A minibinder against a Staphylococcus GNAT family N-acetyltransferase

The starting design was a 68-residue helical minibinder that lay against a Staphylococcus GNAT family N-acetyltransferase, mainly through its third helix. All structures and binding changes here were computed, and none was confirmed by measurement.

Target: MTTITEQGYQQFKMLSNNTMFRKHVKDSQNEIIKILMSLLMYAPTKMHKTILSRVLLLRDKYYLYISGGSLHLFTRDFKSAISFNIKQPNPKHIDYFTDDWIVEIDNLNSLKKGYGNKLMNEVLEITSVMKVDVCLWTETISNTKYFEKYGFESIGKRGRAKENLMIKRKEV

Starting binder: SEEARLWREAERLLQELVQSYKDEERGGGAARRRRRRVLRQIREFVRKNPGFAPFFLWFIYVPLRSLQ

Backbone model:
Amino acid sequence: MTTITEQGYQQFKMLSNNTMFRKHVKDSQNEIIKILMSLLMYAPTKMHKTILSRVLLLRDKYYLYISGGSLHLFTRDFKSAISFNIKQPNPKHIDYFTDDWIVEIDNLNSLKKGYGNKLMNEVLEITSVMKVDVCLWTETISNTKYFEKYGFESIGKRGRAKENLMIKRKEV
Amino acid sequence: SEEARLWREAERLLQELVQSYKDEERGGGAARRRRRRVLRQIREFVRKNPGFAPFFLWFIYVPLRSLQ
């Protein structure tokens, strides 16, 4: 009985090595781009439009993917990925945020040195343009210290899994 | 093709699972029953198609974090 959180790195390593998945993502790029363009056309807010247009610009550097309700960027060698979404804050945590819409980084995995930083900076550049609060959850002190370098501040353990909520406040 | 059909089914199952967790957050036994049914379907799909296990294992993890 192993929780998904405890296996996240190993699960990503298995995914990264899966040639069937790699082929599927590569073969899906035209369809994913069409979906993103449709979402952009019908996006409900300027913030959604800005995120989607910026993500589309990244298609020349990364493989794009949509699944599980999130946007994903994969490095072309599939050794690293970042997952994020635009959402309204969970009502249980709404008091920690200043706006109705936030960006949550759901996952960051890297099998190569420096790739995690590169992907993180891609997302944070987009969110800086949007001037939106960004959050993520950490399990360990090591991960908490890692994200503090990007300007995230620890709020403390919250939620079902008692992970640490971290927030990077929007720029003024 | 058969591979394309399998990927569409895998994505459909994942989306149903994600939705069941979102619906349960707002309360509801129906959502939990749907989740149990979808998990059974995913298990059977993976039994028939073992190469899809990494997809479900990793992408299930992503949605569960977003429920916090």
């Amino acid at each position: 009985m192993t929780t998904i959180t405890e296996q996240g790195y190993q699960q990503f390593k298995m995914l990264s090595n899966n040639t069937m998945f790699r082929k599927h993502v590569k073969d899906s790029q035209n369809e994913i781009i069409k979906i993103l363009m449709s979402l952009l056309m019908y996006a409900p807010t300027k913030m959604h439009k800005t995120i989607l247009s910026r993500v589309l610009l990244l298609r020349d550097k990364y493989y794009l993917y949509i699944s599980g309700g999130s946007l994903h960027l994969f490095t072309r060698d599939f050794k690293s990925a970042i997952s994020f979404n635009i959402k309204q804050p969970n009502p249980k945590h709404i008091d920690y945020f200043t706006d109705d819409w936030i960006v949550e980084i759901d996952n960051l995995n890297s099998l190569k040195k420096g790739y995690g930083n590169k992907l993180m900076n891609e997302v944070l550049e987009i969110t800086s343009v949007m001037k939106v609060d960004v959050c993520l959850w950490t399990e360990t002190i090591s991960n908490t210290k890692y994200f503090e370098k990007y300007g995230f501040e620890s709020i403390g353990k919250r939620g079902r899994a008692k992970e640490n909520l971290m927030i990077k406040r929007k720029e003024v | 093709s058969e591979e394309a059909r399998l990927w569409r089914e895998a994505e459909r199952l994942l989306q149903e699972l994600v939705q069941s967790y979102k619906d349960e957050e707002r309360g509801g036994g129906a959502a939990r029953r749907r989740r149990r049914r979808v998990l059974r379907q995913i298990r059977e799909f993976v039994r028939k198609n073992p190469g899809f296990a990494p997809f479900f294992l990793w992408f299930i993890y992503v949605p569960l974090r977003s429920l916090q």

Binder F52, P54, F55, W58 and F59 covered a largely hydrophobic target patch including F12, M14, L15, M20 and F21. From helix 1, W7 joined that cluster, E11 hydrogen-bonded to target Y65 and S67, and V18 rested on target G68. Binder residues 65 to 68 made mostly polar contacts. Each step mutated the best design so far, called the reference.

1. Predicted affinity for F55W/I60A stayed about the same. In helix 3, tryptophan kept the phenylalanine's contact with target F21, reached target L15 and hydrogen-bonded to target Y65, while binder P54 lost target L15. Position 60 had no steady contact either way. The site apparently had room for a larger ring, but the reference was unchanged.

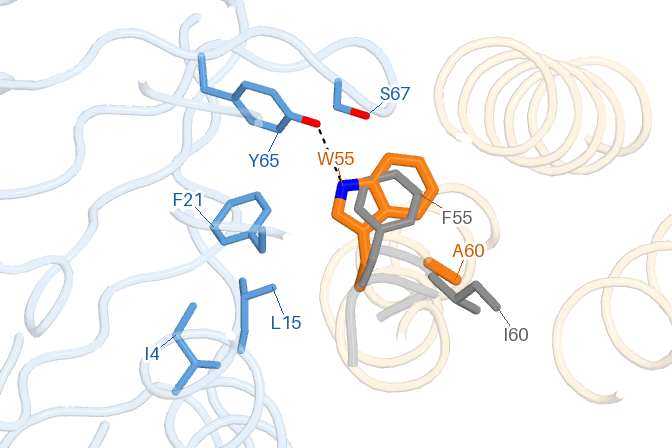
F55W/I60A near target L15, F21 and Y65, with old side chains gray, new ones orange and target residues blue. Throughout, dashed lines are the polar contacts of just the one model drawn; the text counts only contacts that most of the models share.

2. With V18E, the binder was predicted to rank below the reference. Both side chains lay against target G68. Glycine offers no countercharge, so the likely cost was partly burying a carboxylate where valine had provided a nonpolar surface.

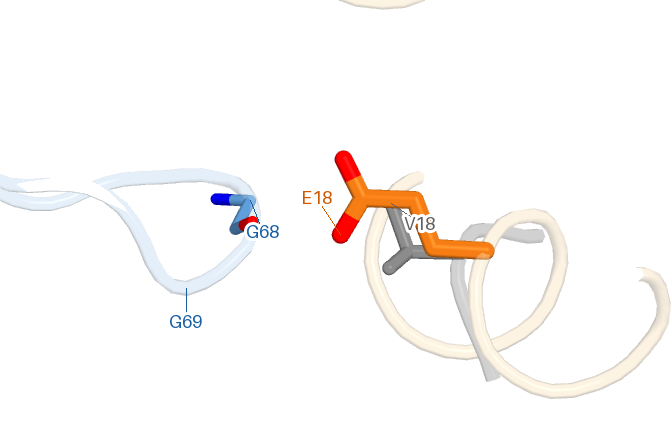
V18E beside target G68 and G69.

3. The F55L/Q68W variant was predicted to bind far worse. No reliable pose emerged. F55 had touched target F21, while the terminal Q68 had lain against target W137 and E163 and hydrogen-bonded through its backbone to target H93. Losing the aromatic ring or crowding the terminus could each have been responsible.

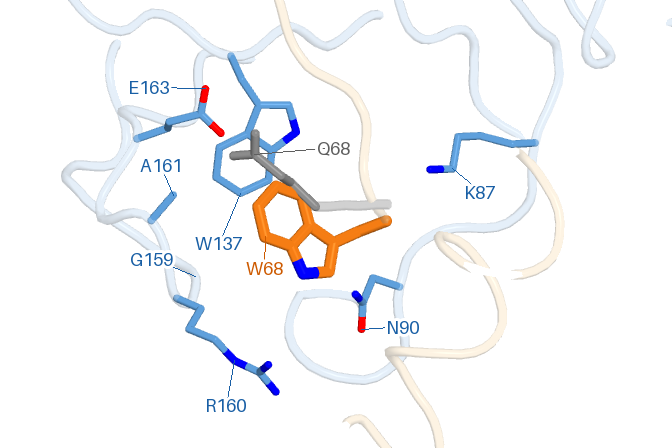
Q68W with target W137, R160 and E163.

4. Predicted affinity for L14I/I60L went down. Position 14, in helix 1, only grazed target S67 and G68 with either residue, and position 60 stayed off the interface. Binder V18 lost its contact with target G68, hinting at a shift of helix 1 that could not be assigned to either mutation.

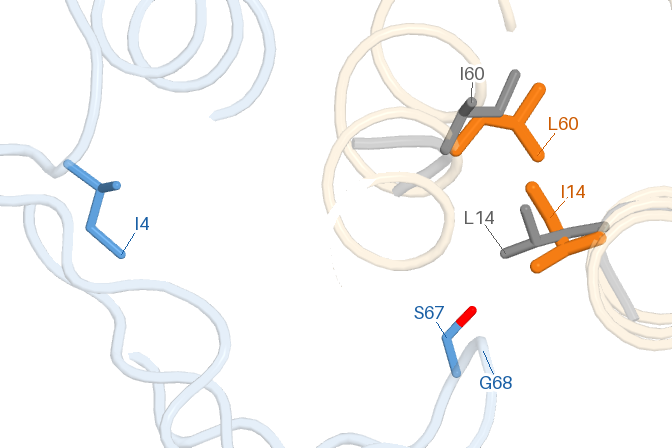
L14I/I60L with target I4, S67 and G68.

5. With E25Q/L67F, the binder ranked above the reference in predicted binding and replaced it. At position 25 in helix 1, a glancing contact with target N90 became a hydrogen bond. F67 lost the leucine's backbone bond to that residue and only brushed target N90 and R160, while binder S66 gained a hydrogen bond to target D106. The new polar contacts may have helped, though neither mutation was tested alone.

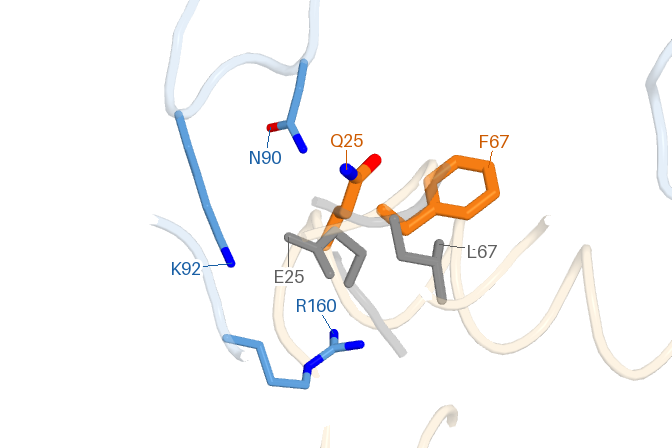
E25Q/L67F near target N90, K92 and R160.

6. The L14I/W58F variant was predicted to bind better and became the reference. The tryptophan had contacted target Q11, F12, L15 and N107 and hydrogen-bonded to N109, whereas phenylalanine kept just the hydrophobic F12 and L15. I14 sat more loosely on target S67 and G68 than leucine had. Binder F59 gained target L15 and binder V62 gained target G68, although some neighboring contacts were lost. The smaller ring perhaps let helix 3 settle differently, but its effect was not separated from that of L14I.

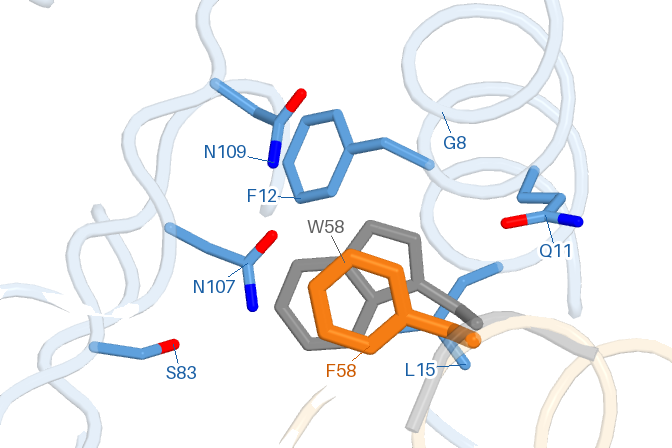
W58F among target Q11, F12, L15, N107 and N109.

7. Predicted affinity for F52R fell sharply. Phenylalanine had rested on target M20, and with arginine no dependable pose was found. A positive charge probably suited this hydrophobic spot poorly.

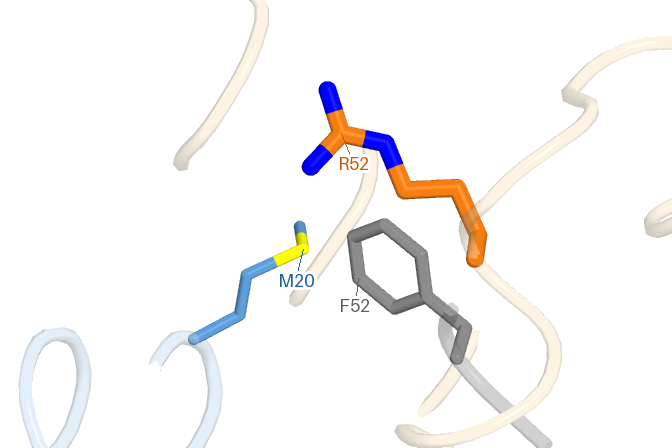
F52R beside target M20.

8. With P63A, the binder was expected to outrank the reference, and this mutation was carried forward. Alanine touched target G68 more lightly than proline had. Binder L57 and F58 regained target Q11 and binder E11 drew closer to target Y65, while binder V62 lost target G68 and binder Q68 lost hydrogen bonds to target A161 and E163. Proline interrupts a helix's backbone hydrogen bonding, so the benefit plausibly came from a more regular helix 3.

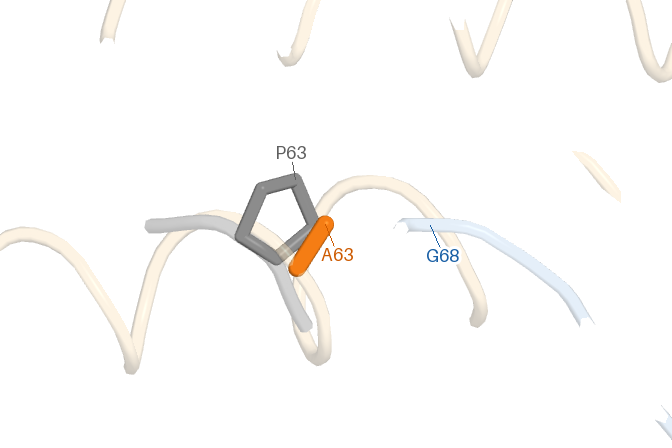
P63A beside target G68.

9. The Y61L/F67H variant was predicted to bind about as well, leaving the reference in place. Tyrosine had hydrogen-bonded to target T5 and lain along Q7, G8 and Q11, but leucine only skimmed target G8, Q11 and N107. Position 67 stayed peripheral. Gains elsewhere, such as binder Q68 bonding to target E163, may have offset the losses.

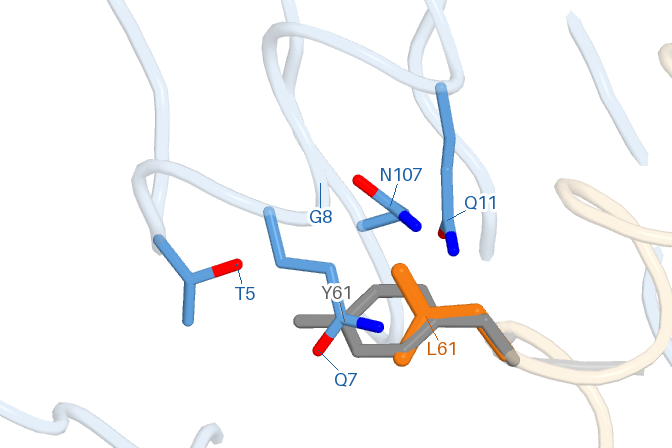
Y61L with target T5, Q7, G8 and Q11.

10. Predicted affinity for Q68E was essentially unchanged. Glutamate kept the contacts with target H93 and W137 and added hydrogen bonds involving backbone atoms with target K92, R160 and A161. It also put a negative charge near target E163, which may have cancelled any benefit.

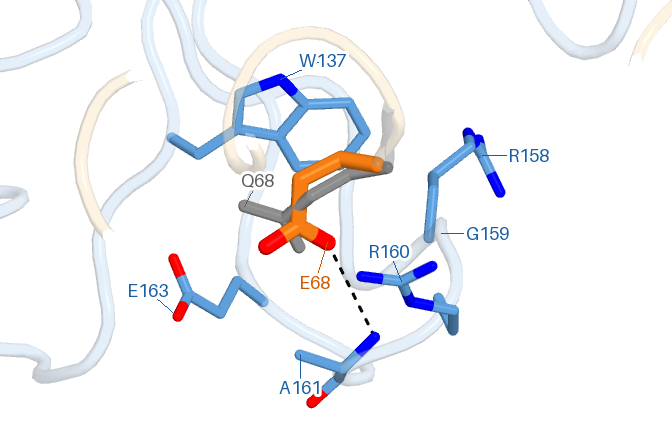
Q68E near target W137, R160, A161 and E163.

11. With F52A/F59I, the binder was predicted to rank alongside the reference. A52 scarcely reached target M20. F59 had touched target L15, F21, Y65, S67 and H72, and isoleucine kept only S67. A salt bridge appeared between binder E3 and target K23, but the contacts did not really explain the tolerance. Given step 7, arginine's charge looked like a bigger problem at position 52 than loss of the ring.

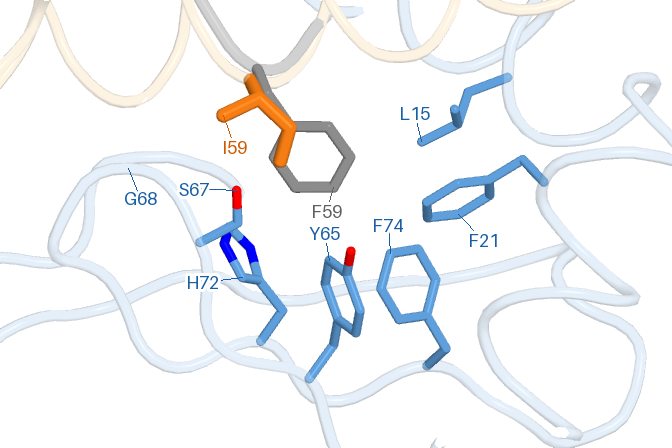
F59I with target L15, F21, Y65, S67 and H72.

12. The I14V/Y21F variant bound about as well in the prediction. Both positions lay at the interface's edge in helix 1, with 14 grazing target S67 and G68 and 21 grazing target R160, before and after. Trimming a methyl and a hydroxyl there seemed to matter little.

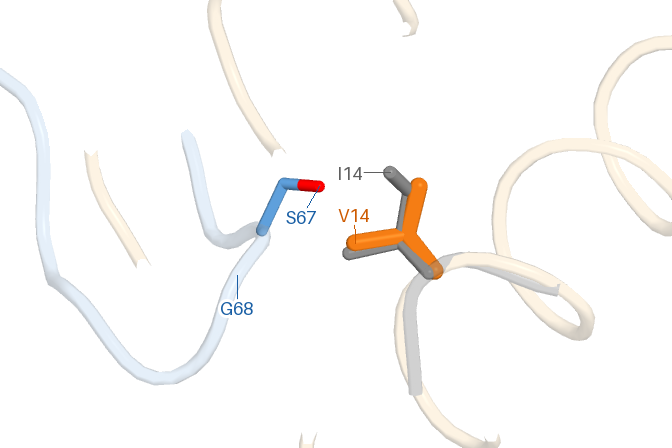
I14V beside target S67 and G68.

13. Predicted affinity for E11D/P54A held level. The shorter aspartate kept the hydrogen bond to target Y65 but lost the one to target S67, and alanine touched target M14 as proline had. Unlike P63A, this proline replacement came with no gain, possibly because proline is better tolerated near the start of a helix, or because E11D masked one.

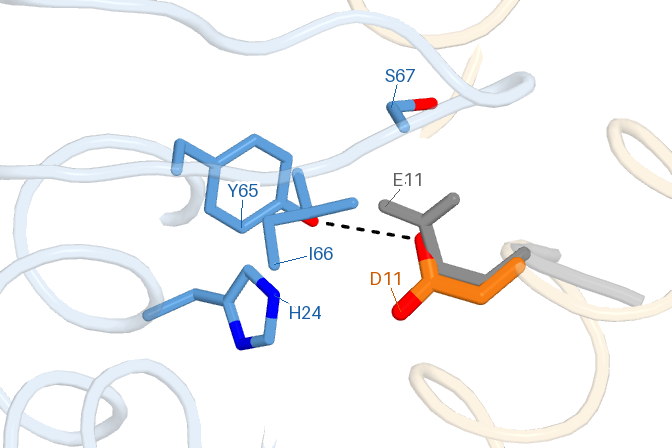
E11D near target Y65 and S67.

14. With I14V/L57N, the binder was expected to rank level with the reference. V14 again only brushed target S67 and G68. Asparagine at 57 lay against target Q11 as leucine had, suggesting that this polar neighbor did not need a hydrophobic partner.

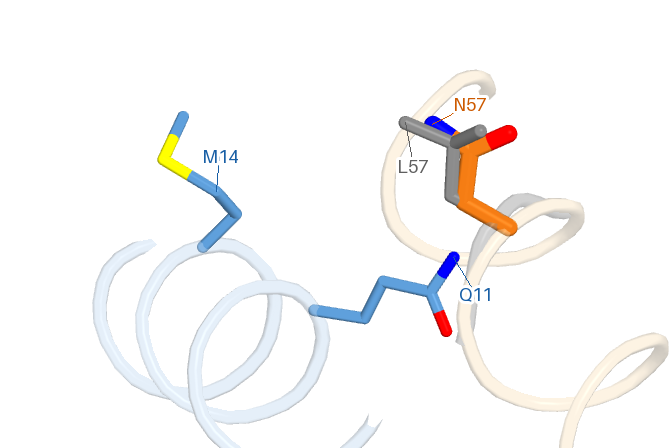
L57N near target Q11 and M14.

15. The E24Q/S66N variant was predicted to bind about equally well. Position 24, in helix 1, lost its faint contact with target R160. N66 kept the bonds to target K87 and D106 but exchanged target E104 for S70 and the G68 backbone, while binder V62 slipped off target D106 and N107. This looked like an even trade within a polar pocket.

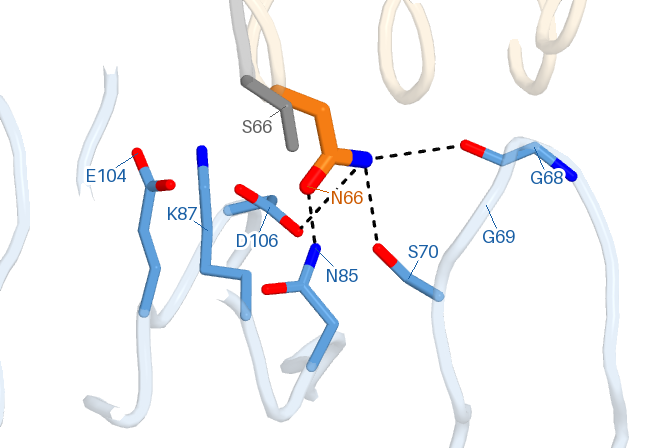
S66N among target G68, S70, K87, E104 and D106.

16. Predicted affinity for F52W stayed about the same. Tryptophan rested on target M20 just as phenylalanine had and found no new partner, consistent with a site that accepted uncharged side chains of quite different sizes.

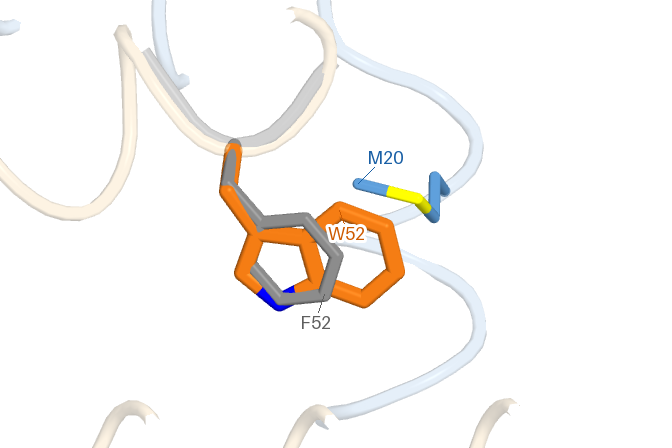
F52W beside target M20.

17. With L57I/F58A, the binder's predicted binding roughly matched the reference. I57 added target M14 to its contact with Q11, while A58 kept target L15 but lost Q11, F12 and N107. New contacts of binder V18 and V62 around target G68 and G69 may have compensated, but why the ring was dispensable remained unclear.

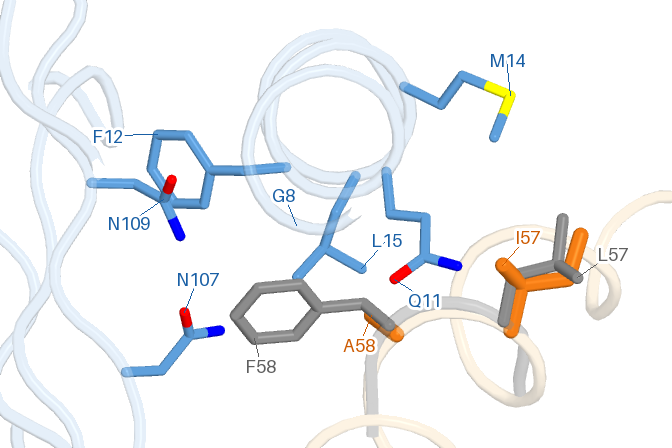
L57I/F58A near target Q11, F12, M14 and L15.

The best design came from step 8 and carried L14I/E25Q/W58F/P63A/L67F. It had a confidently modelled interface and was predicted to bind far better than the start.

Final binder: SEEARLWREAERLIQELVQSYKDEQRGGGAARRRRRRVLRQIREFVRKNPGFAPFFLFFIYVALRSFQ

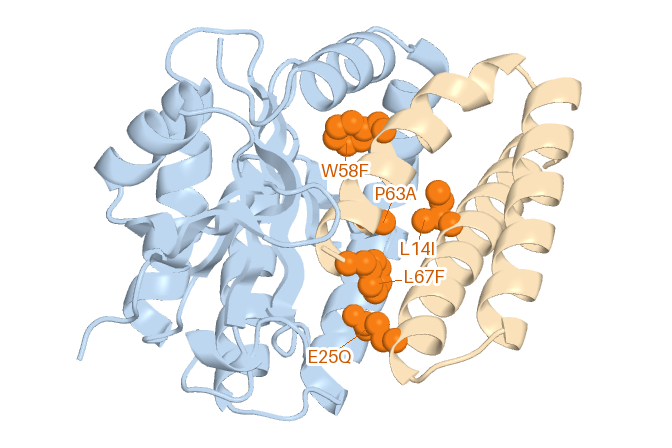
The final complex, with the target pale blue, the binder pale orange and side chains that differ from the start as orange spheres.

For this target, the predictions favor a helix with no proline at binder position 63, presenting nonpolar residues at 52, 54, 55, 58 and 59 to the target patch around F12, L15, M20 and F21. Binder W7 adjoins this cluster but was never varied. Size seems flexible: position 52 accepted alanine or tryptophan, and smaller residues at 58 and 59 held up in paired mutations. An aromatic at 55 is the cautious choice.

Around that core, the predictions favor polar partners: an acid at binder 11 for target Y65, serine or asparagine at 66 for target D106, and glutamine or glutamate at 68. The untested binder R65 pairs with target E163. Q25 with F67, and I14 with F58, are supported only as pairs.

The predictions argue against arginine facing target M20 and glutamate at binder 18 facing target G68, and against the combinations F55L/Q68W and L14I/I60L. Extra hydrogen bonds did not by themselves ensure better predicted binding.